User: What is the target?

Model: It is an archaeal PQQ-binding-like beta-propeller repeat protein, possibly just one domain of it.

User: Here are the sequences, starting with the target: MCSSIAIHFPNLQLSYSYNGLLFRRDWRTNESIRSSVNIKPNYFIEFAHDNNNLYIATWEEILAIDVKRDNSIWNTKLKRIMFNHPDFQLVSDSKGLRKLILAENNTMMFINPKNGKFLKLI

And the 87-residue starting minibinder: PRTLPAELIKTFVVDGKTYTLTVLVIPPTPESDDKDTVLRKVVLRDANGNVVIRLNNRRLPVDDVDAMTDDDLIDYHVDFMREVLTN

Predicted complex (target, then binder):
Amino acid sequence: MCSSIAIHFPNLQLSYSYNGLLFRRDWRTNESIRSSVNIKPNYFIEFAHDNNNLYIATWEEILAIDVKRDNSIWNTKLKRIMFNHPDFQLVSDSKGLRKLILAENNTMMFINPKNGKFLKLI
Amino acid sequence: PRTLPAELIKTFVVDGKTYTLTVLVIPPTPESDDKDTVLRKVVLRDANGNVVIRLNNRRLPVDDVDAMTDDDLIDYHVDFMREVLTN
């Protein structure tokens, strides 16, 4: 899937091309600079975000990017557990705690968005 | 056996908060690429109607779904959501 994700900060838009290139666009000047964060091309790629961070899931890893600083916060290596097109979301549980979920079919993986630690598989 | 789409809805409470779960059950048709699974699209909403969770890629074998009543199937998904919301 070729897709663009847009995160709007003052003077900045972040976008992703399907070939694994992440771009930082100054939307006042429309100048685009490739992000310093490397993202491997993959069989699937899915995105989630909050106000400050972009989260990216591929079949090999999940990583978190600090959008303002343009750097990786963490990455977590995965063994392949999803086949095709998982759902990837940042969700709040009943107590307001935020979790990343990666889900397909009857499988759901939970990841701590702060540090990338695996929490649970159900 | 299911041959037509069906919408299953149930309201439940976790930690004093009310949620509404909607499960759209989409059995395969002769035109489907995957004729061996039933697709379920799942939306969980909070009491204000805001979408908390949306899962579009839930597939189960036709035989497993056919073994469940509507009540079994919605309760299966409610139990799953309780795990998501408390873990």
């Amino acid at each position: 899937m070729c897709s663009s994700i847009a995160i709007h900060f003052p003077n900045l838009q972040l976008s992703y091309s399907y070939n694994g290139l992440l771009f930082r666009r100054d939307w006042r000047t429309n100048e685009s600079i490739r992000s310093s964060v490397n993202i491997k091309p993959n069989y699937f790629i899915e995105f989630a975000h909050d106000n400050n961070n972009l989260y990216i899931a591929t079949w090999e890893e999940i990583l978190a990017i600090d959008v303002k600083r343009d750097n990786s916060i963490w990455n977590t290596k995965l063994k392949r557990i999803m086949f095709n097109h998982p759902d990837f979301q940042l969700v709040s549980d009943s107590k307001g705690l935020r979790k990343l979920i990666l889900a397909e079919n009857n499988t759901m993986m939970f990841i701590n968005p702060k540090n990338g630690k695996f929490l649970k598989l159900i | 056996p299911r041959t037509l789409p069906a919408e299953l809805i149930k309201t439940f409470v976790v930690d004093g908060k009310t949620y509404t779960l909607t499960v759209l059950v989409i059995p395969p048709t002769p035109e489907s690429d995957d004729k061996d699974t039933v697709l379920r699209k799942v939306v969980l909403r909070d009491a204000n109607g805001n979408v908390v969770i949306r899962l579009n890629n839930r597939r189960l074998p036709v035989d497993d779904v056919d073994a469940m009543t509507d009540d079994d199937l919605i309760d299966y998904h409610v139990d799953f959501m309780r795990e998501v919301l408390t873990n």

Where do they meet?

Model: The site spans target strands carrying D87, Q89, V91, K99, I101, M108, F110, K120 and I122, and loops carrying H85, S94, N105 and N106. The binder presents residues 53 to 60, which run from its fourth strand through a loop into its fifth, along with its second helix and tail, plus D15 and K17. Every structure and outcome here is computed, and nothing is measured. Each variant makes replacements in the binder and is compared with the current lead, initially the starting design.

User: Is predicted binding stronger or weaker with I53L?

Model: Stronger, and this variant becomes the current lead. In the fourth strand, I53 packs against target V91, while L53 reaches target Q89 too. Leucine branches farther from the backbone, which may fit this surface better. Binder V84 also gains target I101, and the backbone of binder E83 bonds to target K99.

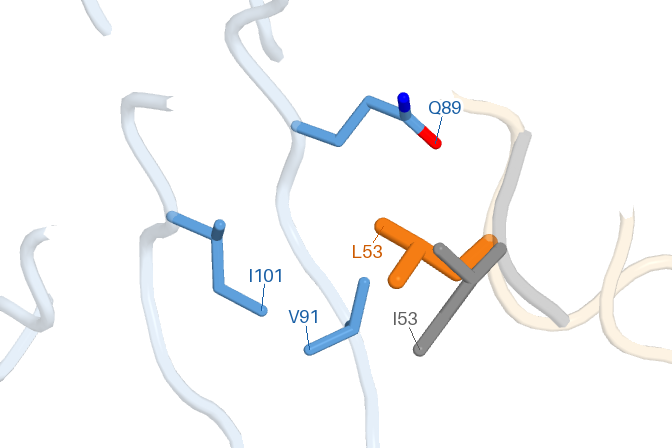
I53L beside target Q89, V91 and I101, with the old side chain gray, the new one orange and target residues blue. The close-ups each come from a single predicted structure, whose polar contacts are dashed; the text goes by what most predictions agree on, which may be fewer bonds.

User: Suppose R54E and L60I are present. Is this a poorer binder?

Model: Yes, a far poorer one in the predictions. Position 54 keeps its backbone hydrogen bond to target Q89, but I60 in the fifth strand loses the packing L60 has on target N106. The pose shifts, and binder N57 loses bonds to target H85 and D87. Either the charge reversal or the lost packing could be responsible.

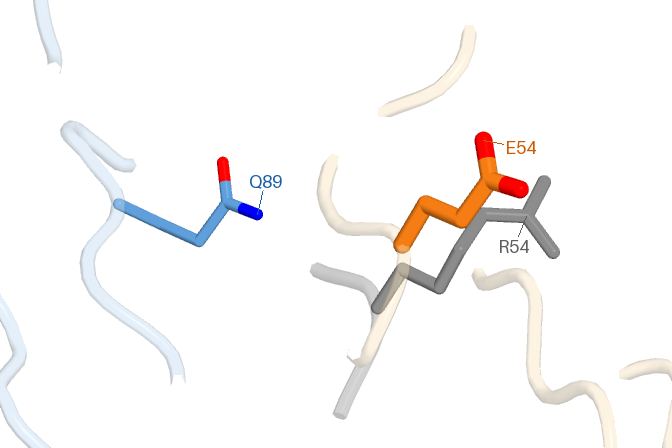
R54E with target Q89.

User: Consider N57Y with E83Y. Do they raise, lower or preserve binding?

Model: They lower predicted binding sharply. In the loop, N57 hydrogen-bonds to target D87 and the backbone of target H85, whereas Y57 trades those bonds for packing on H85. In the helix, Y83 still touches target I122 but gives up the salt bridge to target K120 and the backbone bond to target K99. Two polar anchors go together, so their shares are unclear.

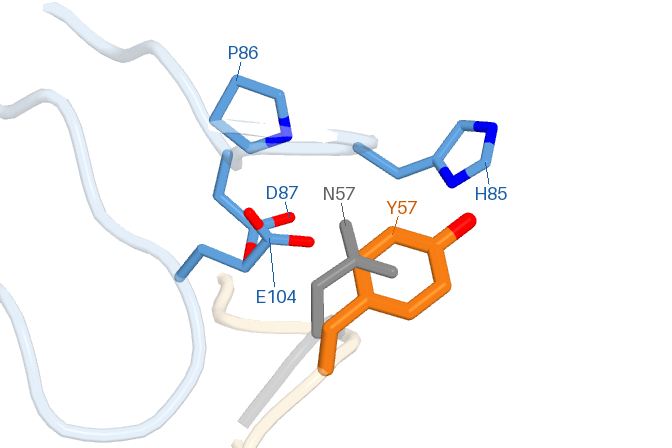
N57Y with target H85, P86, D87 and E104.

User: What is the expected outcome of E83G?

Model: Binding is likely impaired relative to the current lead. Glycine bonds to target K120 through its backbone, but cannot supply the salt bridge or the packing on target I122, and the bond to target K99 goes too. This suggests the glutamate matters in its own right, though glycine may also loosen the helix.

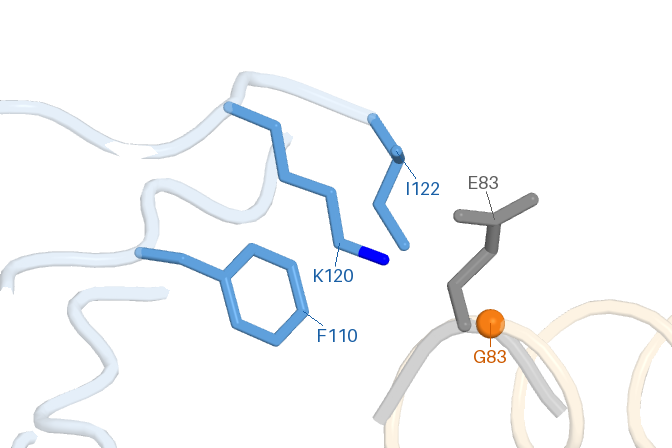
E83G with target F110, K120 and I122.

User: If L53I and R54K are made, does binding suffer?

Model: Yes, it is predicted to suffer. K54 keeps the backbone bond to target Q89, but I53 retreats to touching only target V91. Binder E83 and V84 lose their bonds to target K99. This largely undoes the gains seen with leucine, though lysine may contribute.

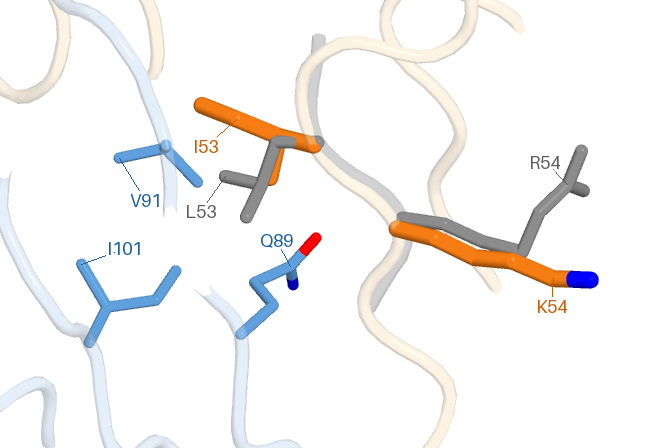
L53I and R54K with target Q89, V91 and I101.

User: Is the F80K variant stronger or weaker?

Model: Neither; it is predicted to be about equal, and the current lead stays. F80, in the second helix, packs on target I122, while K80 only grazes that residue and target M108. The aromatic ring appears dispensable.

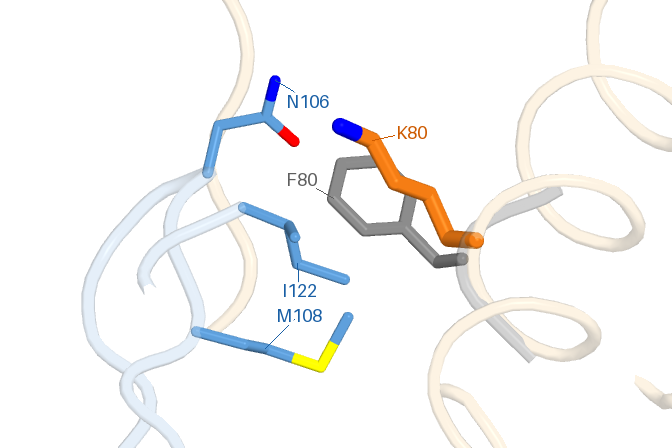
F80K with target N106, M108 and I122.

User: Would N57Y with R59Q make a poorer binder?

Model: Yes, the prediction is poorer. Q59 packs on target N105, which R59 hardly reaches. Y57, however, lies against target M108 and loses all of the asparagine's bonds to target H85, D87 and N105. A bulky ring probably cannot replace a compact amide that both donates and accepts hydrogen bonds, although it is not the only change.

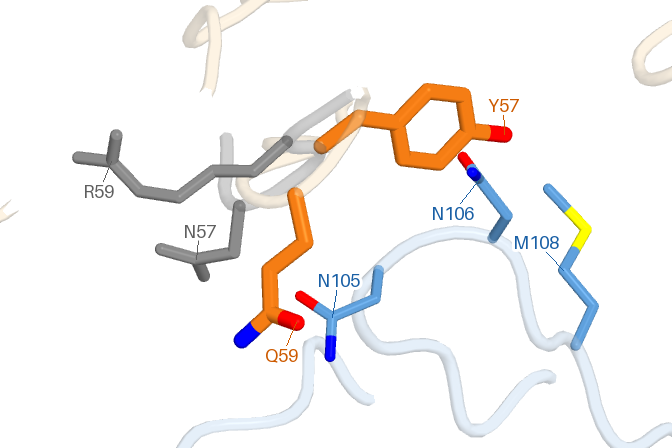
N57Y and R59Q with target N105, N106 and M108, the old binder laid onto the new pose.

User: Do D15S and V84T raise, lower or preserve binding?

Model: They lower it in the model. S15, in a loop, keeps a hydrogen bond to target S94 but loses the packing D15 has there. V84, in the helix, sits against target I101, M108 and F110, and T84 swaps M108 for target V91. A hydroxyl may be unwelcome in this hydrophobic patch, but neither replacement is tested alone.

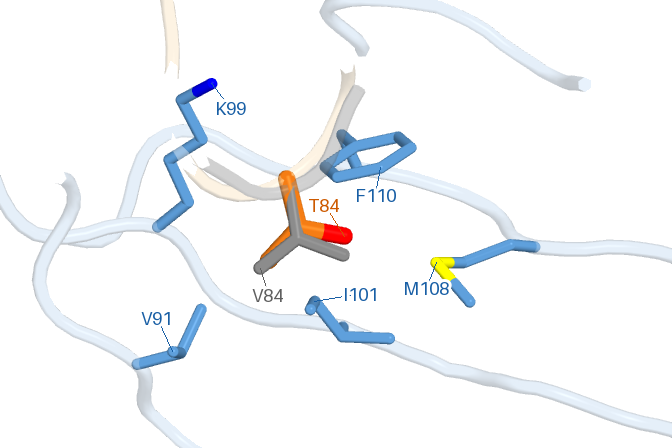
V84T with target V91, K99, I101, M108 and F110.

User: What should I expect from L53M with L60F?

Model: Binding is likely impaired. M53 keeps target V91 and exchanges target Q89 for I101, while F60 packs on target N106 as leucine does. Binder V84 loses target I101, and binder E83 and T86 lose their bonds to target K99. The larger side chains may unsettle the end of the helix.

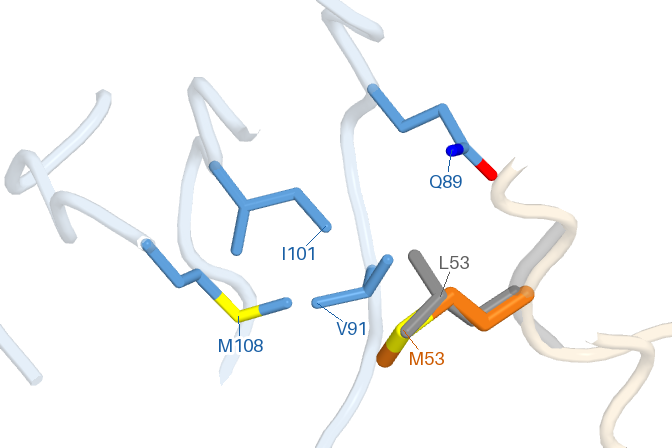
L53M with target Q89, V91, I101 and M108.

User: Would binding suffer with E83V?

Model: Yes, the predicted loss is large. V83 packs on target M108 instead of engaging target K99, K120 and I122. The pose shifts, and binder N57 loses its bonds to target H85 and D87. As with glycine, the salt bridge is gone, and valine's branching, which suits helices poorly, may add to the cost.

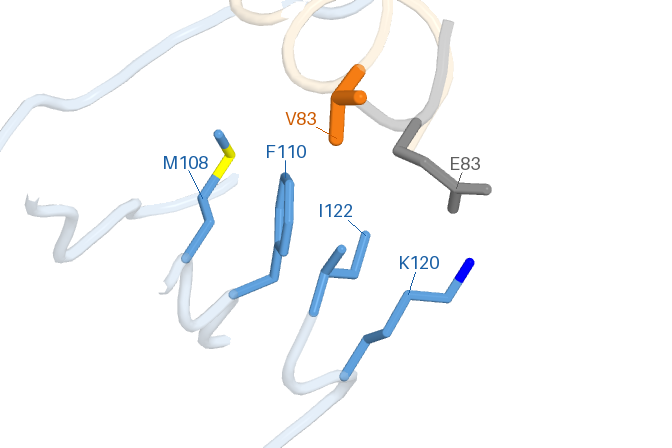
E83V with target M108, F110, K120 and I122.

User: Does R58T make binding stronger or weaker?

Model: Weaker, by prediction. In the fifth strand, R58 packs on target N105 and hydrogen-bonds to its backbone. T58 loses that bond but touches target A103, E104 and N105, and its backbone bonds to target D87. Next door, binder N57 loses bonds to target H85 and N105, so the new contacts may come at the loop's expense.

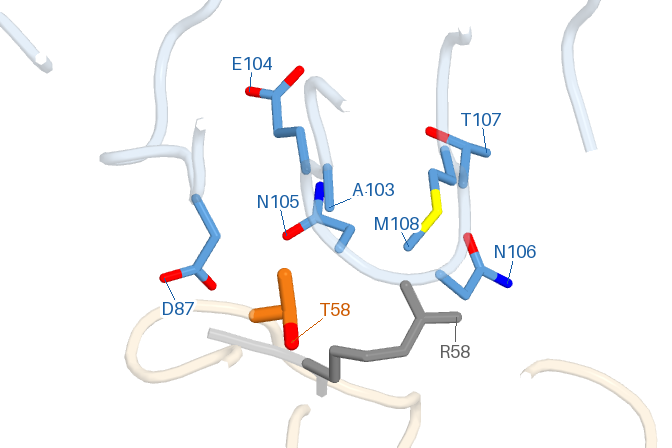
R58T with target D87, A103, E104, N105, N106, T107 and M108.

User: Suppose Y76G and F80L are present. Is the binder poorer?

Model: Yes, it is predicted to be much poorer. Y76, in the second helix, hydrogen-bonds to target N106, and glycine makes no lasting contact. L80 keeps target I122 and adds target M108, while binder N57 loses bonds to target H85 and D87. Since position 80 tolerates lysine, suspicion falls on the glycine, which removes a bond and may weaken the helix.

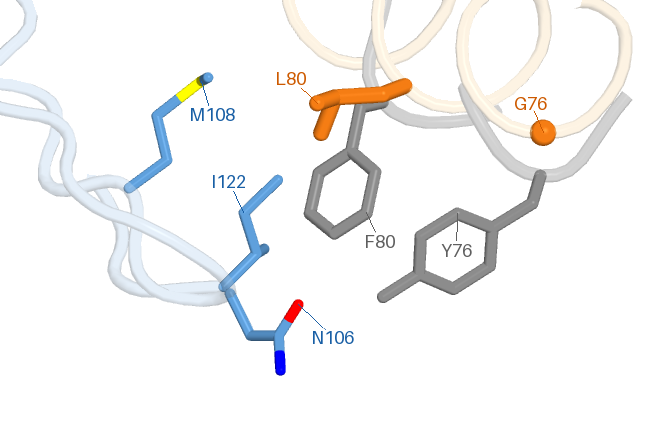
F80L and Y76G with target N106, M108 and I122.

User: Consider L53N with F80L. Is binding raised, lowered or preserved?

Model: It is preserved in the prediction, so the current lead stays. N53 keeps target V91, loses Q89 and bonds to the backbone of target S92. L80 moves from target I122 to M108. The pose shifts, with binder R40 forming a salt bridge to target D87 and binder R54 losing its bond to target Q89. Gains may offset losses in this different arrangement.

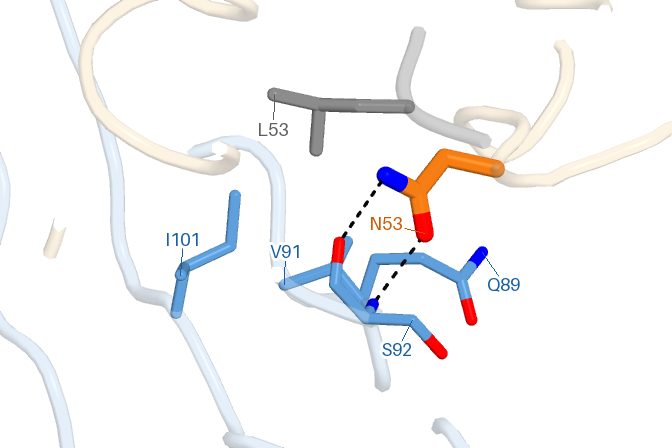
L53N with target Q89, V91, S92 and I101.

User: What is the expected outcome of L53M alone?

Model: Binding is likely impaired. M53 keeps target Q89 and V91 and adds I101, yet the pose shifts and binder N57 loses its bonds to target H85 and D87. The extra local packing apparently fails to pay for disturbing the loop.

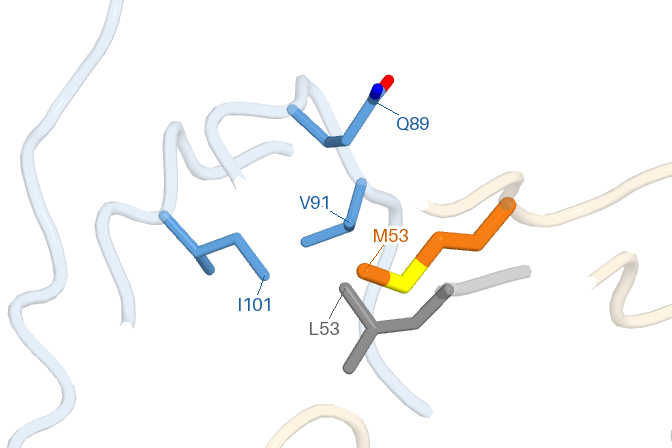
L53M with target Q89, V91 and I101.

User: If R58I and Y76A are made, does binding suffer?

Model: Yes, according to the model. I58 still packs on target N105 but cannot bond to it as arginine does, and A76 loses the bond to target N106. Neither offers this polar loop anything new, which plausibly explains the decline.

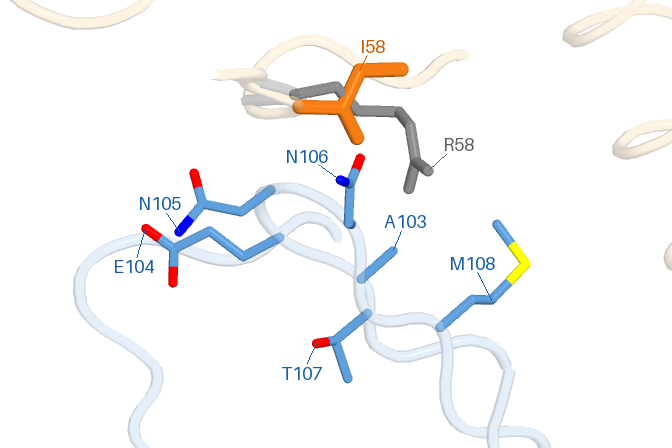
R58I with target A103, E104, N105, N106, T107 and M108.

User: Is the variant with R58M and Y76H stronger or weaker?

Model: Stronger, as computed, and it becomes the current lead. M58 gives up the bond to target N105 but packs along target A103, E104 and N105. H76 keeps a hydrogen bond to target N106, which binder F80 now touches too. Threonine at 58 reaches the same three residues and fares worse, so that packing cannot be the whole explanation. Flexible methionine may fit without disturbing binder N57, or histidine may supply the gain.

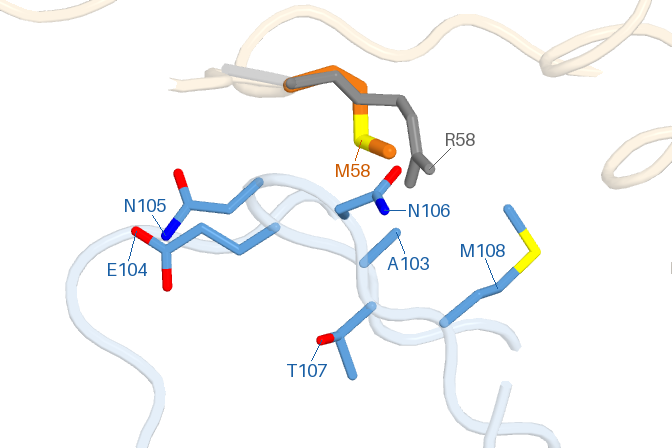
R58M with target A103, E104, N105, N106, T107 and M108.

User: Would Y19H with N57Y make a poorer binder?

Model: Yes, a poorer one is predicted. In the second strand, Y19 just brushes target S94, and H19 has no persistent contact. Y57 packs on target H85 and D87 and keeps its backbone bond to D87, but the asparagine's other hydrogen bonds disappear. Binder K17 also loses its bond to target S94. Again, a ring seems a poor substitute at 57.

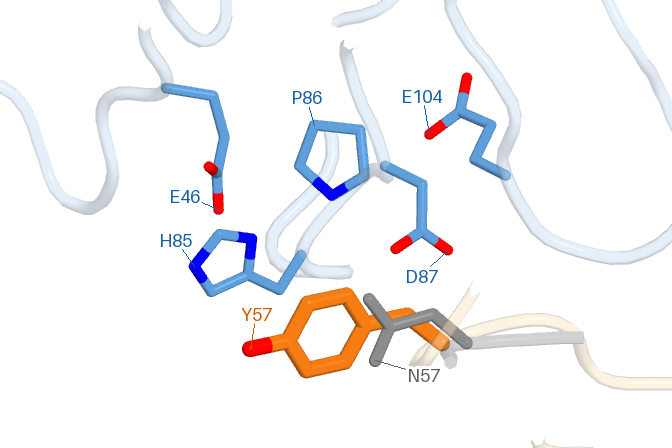
N57Y with target E46, H85, P86, D87 and E104.

User: On this current lead, does F80K raise, lower or preserve binding?

Model: It preserves predicted binding, and the replacement is not carried forward. F80 packs on target N106, M108 and I122. K80 keeps the latter two and hydrogen-bonds to the backbone of N106. Lysine's long hydrocarbon stem can probably stand in for some of the ring's packing.

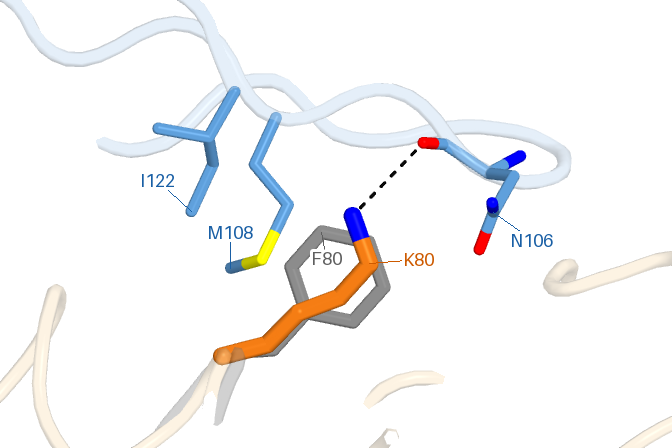
F80K with target N106, M108 and I122.

User: Which design is best overall?

Model: The one carrying I53L, R58M and Y76H. It is predicted to bind far better than the starting design, with a confidently modelled interface.

Its sequence is: PRTLPAELIKTFVVDGKTYTLTVLVIPPTPESDDKDTVLRKVVLRDANGNVVLRLNNMRLPVDDVDAMTDDDLIDHHVDFMREVLTN

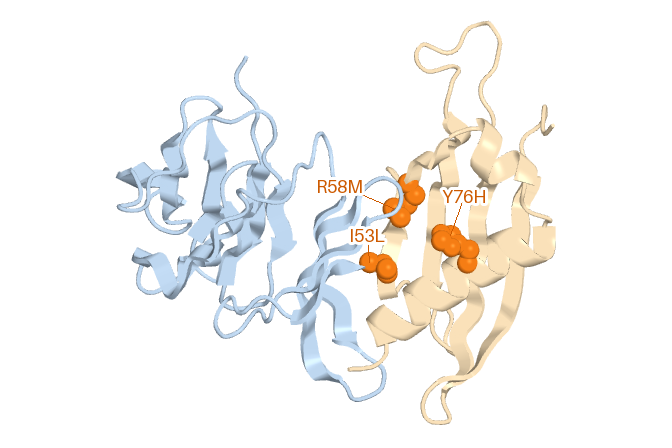
The whole final complex, with the target pale blue, the binder pale orange and side chains that differ from the start as orange spheres.

User: What does this target want from a binder?

Model: The predictions favor two polar anchors. One is glutamate at binder position 83, paired with target K120 and packed on target I122. The other is asparagine at 57, bonded to target H85, D87 and N105, although the evidence there comes from paired replacements and from the loss of its bonds in many weaker variants.

Around them, the predictions favor leucine at 53 against target Q89 and V91, and valine at 84 on the hydrophobic patch of target I101, M108 and F110. For the target loop around N105 and N106, the favored combination is methionine at 58 with a hydrogen-bonding histidine at 76, alongside leucine at 60. Binder D15, K17 and L85 hold target S94, while backbone bonds secure target Q89 and K99. Position 80 is more forgiving, accepting phenylalanine or lysine.

The clearest replacements to avoid are glycine or valine at 83, methionine at 53 and threonine at 58. Paired replacements also argue against tyrosine at 57 and very small residues at 76. In these models, added packing tends to be a poor trade when it costs the hydrogen bonds around either anchor.